Varying a helical minibinder against a PTS sugar transporter subunit

The starting design is a 63-residue minibinder that lays three helices and its tail against PTS sugar transporter subunit IIA from Bacillota.

Starting design: SELLEIAEKFIEMSRYMIAMAGRQPEGWDELVAESFEVVEKLLDEAAKDKGPESKKIQRRANV

Target: MEEKIILLTHGDWGKALKSSVEMILGKADFVSAVALTPEMLLAEFRQAVEAAILAEVKKAQEKHVLLHITLMTDVFGGTPTNVAAVIAKEREDCAISVITGLNCPLLIEACTQISFGGELDIKKVLASCQSSIFDVMEKITGK

Folding the sequences together gives this model.
């Protein structure tokens, strides 16, 4: 099963985050991004997300491989998440997961799993991200 | 208009959910389910109406 990630964010920071993670882990060509901009219509954003998914579906069909797409969105309740959830419910030509709360640790864990293990475990990605967020000075000093 | 009414409900629910997702107060799961129905309806209506008022409403609904 081929694993692909599409980042869905308010503004273009998803692409910047991909670049930052690549500084740490090396190339992650299985990651792409679609930004919601202030001028976009809801319909245009939906179409952009659908187009990104379709591009991955076509590639997987050409290779005769099963496809799993993980849509990583920035904030629950926001337009990127809402659109992602509707698309994931409607689409039957590939397996689609939607997780929210995109941040650097979340993407690092997902990219690590795909790059070194070839498969993505969503529960492990979420757990690892939660463990990666803490008060550093409290951790170091015990205060 | 129907699009405006559904969009305003969507915006209100989305703003609340963004603010409260980390707390998930009582009734949260029911709110989430209701919000998804609102989102589905909004996207359906937005796809049907390409006029300038629809475009204005759709831009406001970017939450």
């Amino acid at each position: 099963m081929e694993e692909k990630i599409i980042l869905l964010t308010h503004g273009d920071w998803g692409k910047a985050l991909k670049s930052s993670v690549e500084m740490i882990l090396g190339k992650a060509d299985f990651v792409s991004a679609v930004a919601l901009t202030p001028e976009m219509l809801l319909a245009e954003f939906r179409q952009a997300v659908e187009a990104a998914i379709l591009a991955e579906v076509k590639k997987a069909q050409e290779k005769h491989v099963l496809l799993h797409i993980t849509l990583m969105t920035d904030v629950f309740g926001g337009t990127p998440t809402n659109v992602a959830a509707v698309i994931a419910k409607e689409r039957e030509d590939c397996a689609i997961s939607v997780i929210t709360g995109l941040n650097c640790p979340l993407l690092i864990e997902a990219c690590t799993q795909i790059s070194f293990g070839g498969e993505l475990d969503i529960k492990k990605v979420l757990a690892s991200c939660q463990s990666s967020i803490f008060d550093v000075m409290e951790k170091i000093t015990g205060k | 208009s129907e699009l405006l009414e559904i969009a305003e409900k969507f915006i209100e629910m989305s703003r609340y959910m963004i603010a409260m997702a980390g707390r998930q107060p009582e009734g949260w799961d029911e709110l989430v389910a209701e919000s998804f129905e609102v989102v589905e309806k909004l996207l359906d209506e937005a796809a049907k109406d390409k006029g300038p008022e629809s475009k204005k409403i759709q831009r406001r609904a970017n939450v």

Helix 1 covers the target loop from V75 to G78, helix 2 follows the target helix bearing N82, V86 and K89, and helix 3 meets target residues E39 to A43. All structures and outcomes here are computed predictions, not measurements.

What does Q to H at position 58, in helix 3, do? The modelled interface deteriorates. Glutamine hydrogen-bonds to the backbone of target L42 and A43, whereas histidine keeps only the bond to L42, and binder R59 loses its contacts too. The rigid ring probably cannot match the amide's geometry.

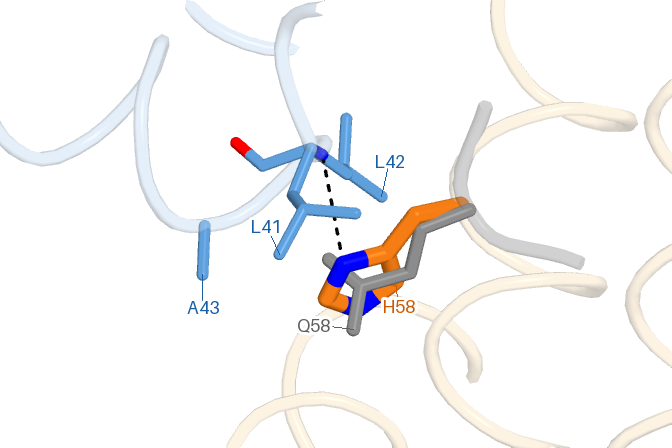
Q to H at position 58 beside target L41, L42 and A43, with the old side chain gray, the new one orange and target residues blue. Throughout, dashed lines are the polar contacts of just the one model drawn; the discussion ignores those that don't recur across predictions.

What about E to W at position 40, in helix 2? It is predicted to be harmless but no better, so glutamate stays. A salt bridge to target K89 gives way to packing against V86, K89 and E90, perhaps an even trade.

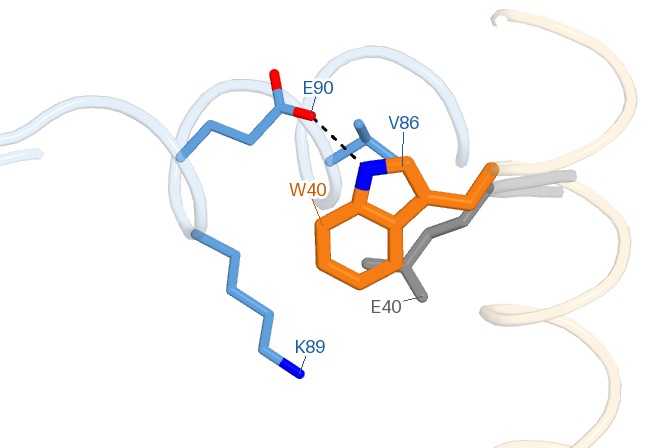
E to W at position 40, with target V86, K89 and E90.

Suppose helix 1 takes both F to W at position 10 and S to Q at position 14? The pair is expected to hurt badly. Binder F10 originally rests on target N82, and S14 bonds to the backbone of target G77. The new design cannot be placed reliably, so crowding by the larger side chains is only a guess.

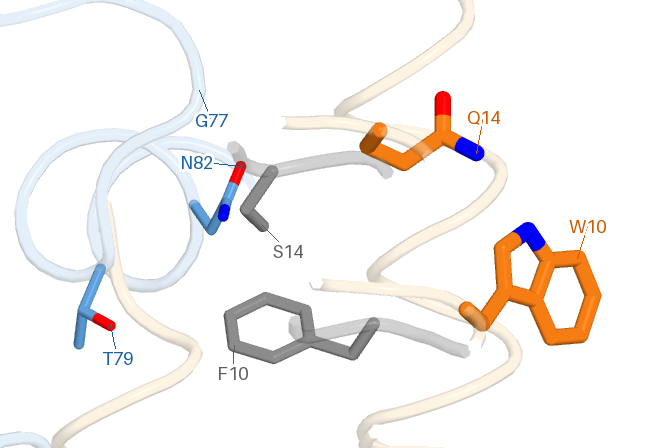
F to W at position 10 and S to Q at position 14, overlaid on the earlier pose beside target G77, T79 and N82.

How do F to Y at position 36, in helix 2, and D to A at loop position 49 fare together? The modelled interface improves greatly, and this becomes the working design. Phenylalanine lies against target A85, V86 and K89; tyrosine lies against F76, N82 and A85 and hydrogen-bonds to N82. Binder S14 also gains a bond to N82. Position 49 makes no lasting target contact either way, so the new hydroxyl is the likelier cause, though neither substitution is tested alone.

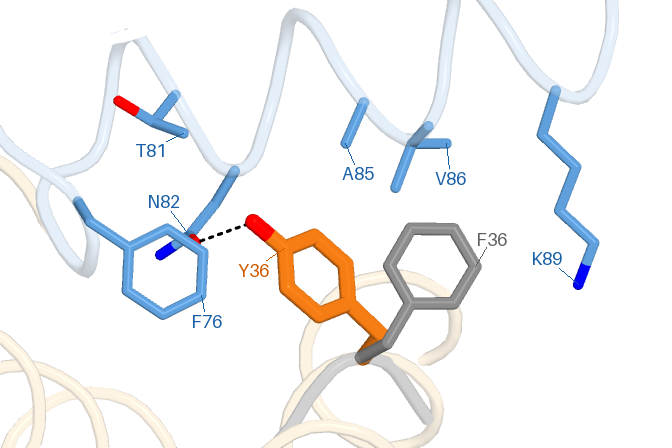
F to Y at position 36, with target F76, N82, A85, V86 and K89.

Does E to D at position 8, in helix 1, matter? The prediction is essentially unchanged, and glutamate stays. Neither acid steadily touches the target, and binder M17 loses contact with target F76 at no evident cost.

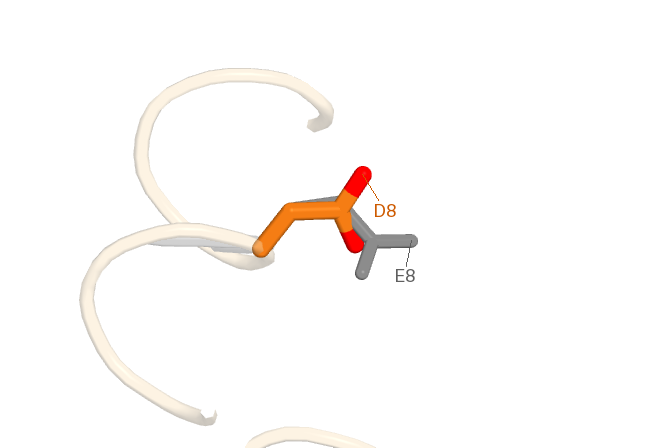
E to D at position 8, with no target residue close enough to draw.

And E to M at position 45, in helix 2? It is predicted to be helpful and joins the working design. Neither side chain holds a target contact. Elsewhere, binder L43 trades target R46 for V83, and binder A61 loses a backbone bond to target T79, but these shifts do not explain the gain.

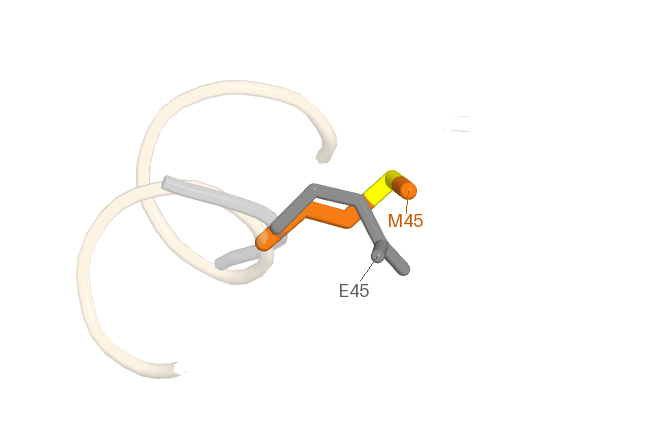
E to M at position 45, with no target residue in drawing range.

What follows from E to N at position 40 with Q to D at position 58? The modelled interface deteriorates sharply. Neutral asparagine gives up the salt bridge to target K89, while aspartate, shorter than glutamine and unable to donate hydrogen bonds, loses the links to the backbone of target L42 and A43. Binder Y36 also lets go of N82. The blame cannot be divided between the substitutions.

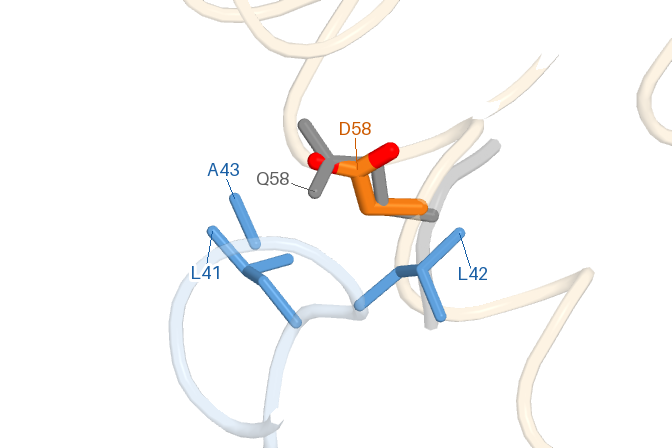
Q to D at position 58, with target L41, L42 and A43.

How does S to N at position 14 turn out? It is predicted to be very harmful. Asparagine still bonds to target N82 but merely leans on G77, suggesting that serine's bond to that backbone matters.

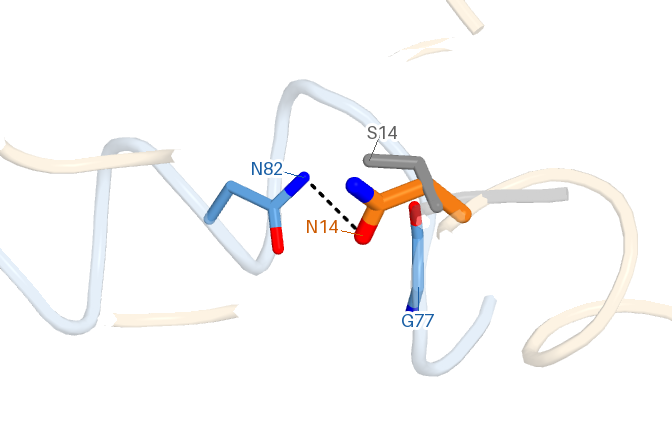
S to N at position 14, with target G77 and N82.

What of S to L at position 14? This too is expected to hurt greatly. Leucine's side chain cannot hydrogen-bond and only grazes target G77 and N82, while binder F10 comes away from N82. The site seems to suit a small hydroxyl.

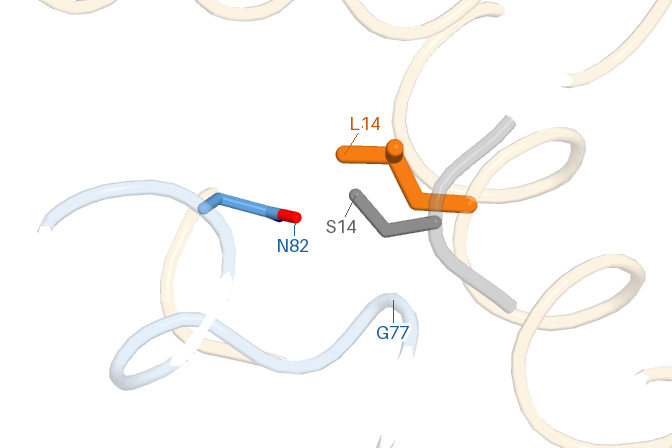
S to L at position 14, beside target G77 and N82.

What if helix 2 carries V to W at position 39 and E to D at position 40? The modelled interface deteriorates severely. Tryptophan extends valine's contact with target N82 to L42 and V83, but the shorter acid loses K89, and binder S14 no longer bonds to N82. Added bulk, the missing salt bridge or both may be responsible.

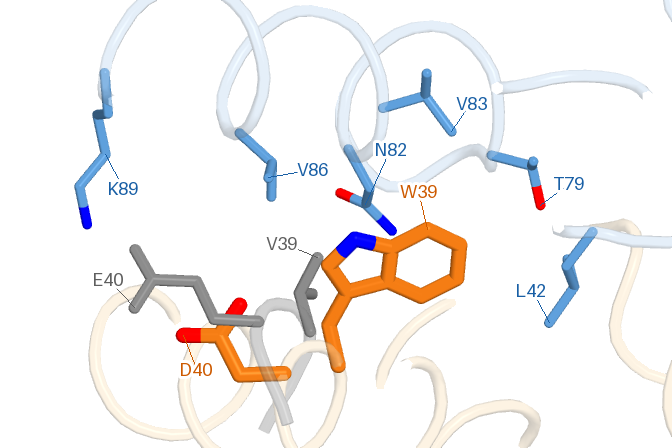
V to W at position 39 and E to D at position 40, with target L42, N82, V83, V86 and K89.

Where does R to G at position 59, in helix 3, lead? It is predicted to be harmful. Arginine bonds to the backbone of target E39 and lies along L41, while glycine only brushes M40 and L41 and may also loosen the helix.

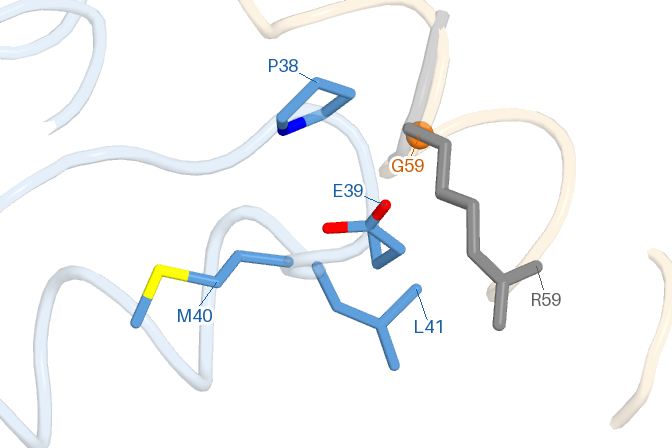
R to G at position 59, with target P38, E39, M40 and L41.

How about Y to N at position 36? The modelled interface deteriorates. Tyrosine's hold on target N82 and A85 disappears, as does binder S14's bond to N82. Asparagine is polar but apparently too short to reach.

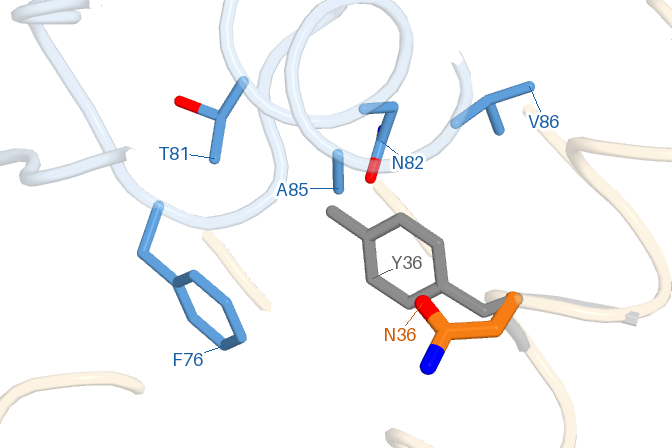
Y to N at position 36, with target F76, N82, A85 and V86.

What happens with F to Y at position 10? It is expected to help, and the working design adopts it. The ring still rests on target N82, and the residue now hydrogen-bonds to T79 and N82. The hydroxyl seems to add polar partners without sacrificing packing.

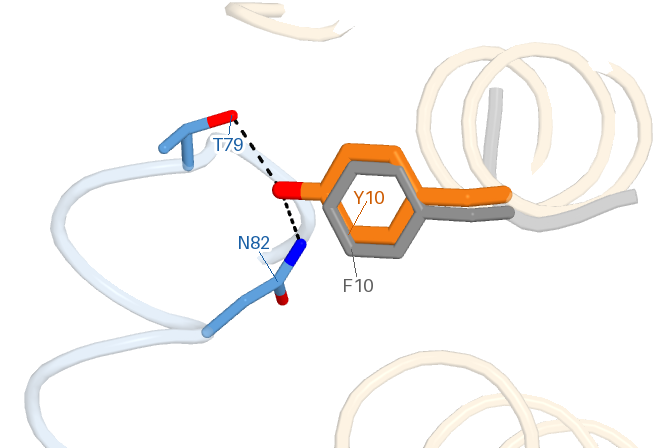
F to Y at position 10, with target T79 and N82.

What comes of V to F at position 32 with Y to H at position 36, both in helix 2? The pair is predicted to be harmful. Phenylalanine meets target F76 as valine does, while histidine sits against A85, V86 and K89 without bonding to N82. That lost bond is a plausible cause, though the larger residue at 32 could contribute.

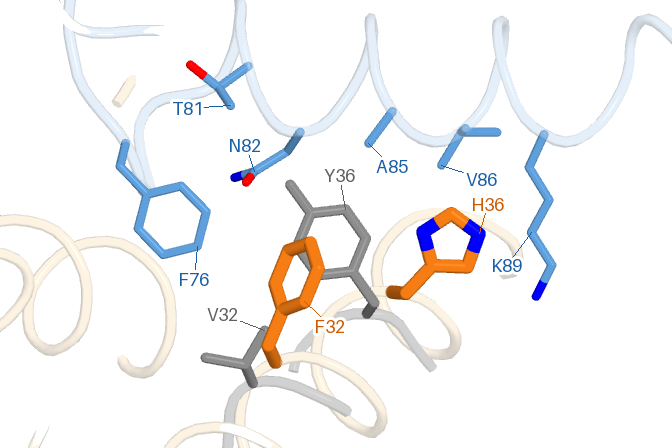
V to F at position 32 and Y to H at position 36, with target F76, N82, A85, V86 and K89.

How does R to F at position 59 compare? It is expected to hurt. The ring contacts target E39, M40 and L41 but cannot make arginine's bond to the E39 backbone. Taken with the glycine design, this suggests that the bond matters beyond simply filling the space.

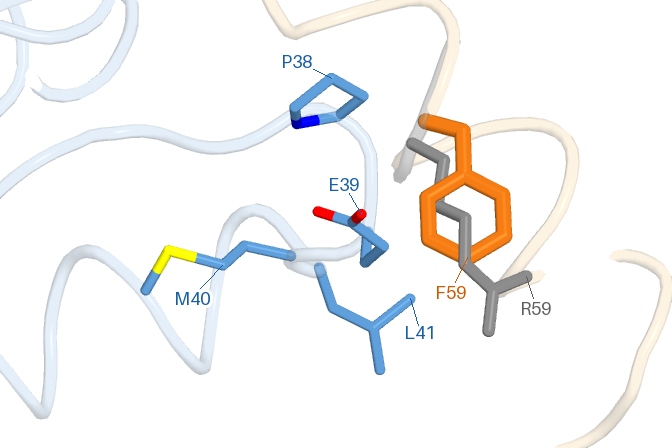
R to F at position 59, beside target P38, E39, M40 and L41.

Does K to A at position 56, in helix 3, make a difference? It is predicted to be neutral, and lysine stays. Neither residue keeps up any contact with the target.

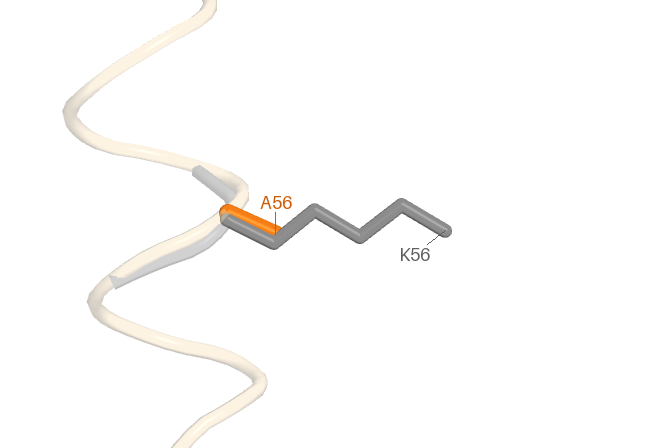
K to A at position 56, with no target residue near enough to show.

The best design overall carries F to Y at positions 10 and 36, E to M at position 45 and D to A at position 49. Its interface is confidently modelled and predicted to be far better than the starting one.

Final design: SELLEIAEKYIEMSRYMIAMAGRQPEGWDELVAESYEVVEKLLDMAAKAKGPESKKIQRRANV

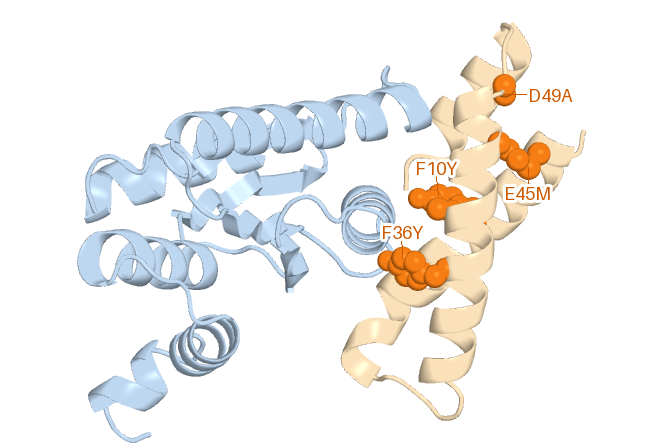
The final complex, with the target pale blue, the binder pale orange and side chains that differ from the start as orange spheres.

The predictions favor a binder that surrounds target N82 with hydroxyls: tyrosines at 10 and 36, and a small serine at 14 that also reaches the G77 backbone. They favor glutamine at 58 and arginine at 59 for bonding to the target's backbone. At 40, glutamate pairs with target K89, though tryptophan does about as well. Nonpolar binder residues supply the surrounding packing, with M17, I18, A21, W28 and V32 around the target's F76 loop and L43 against target L42, V83 and V86, although none is varied alone. The predictions argue against larger residues at 14, against giving up the hydrogen bonds at 36, 58 and 59, and, from paired substitutions only, against shorter residues at 40 or tryptophan at 10 or 39.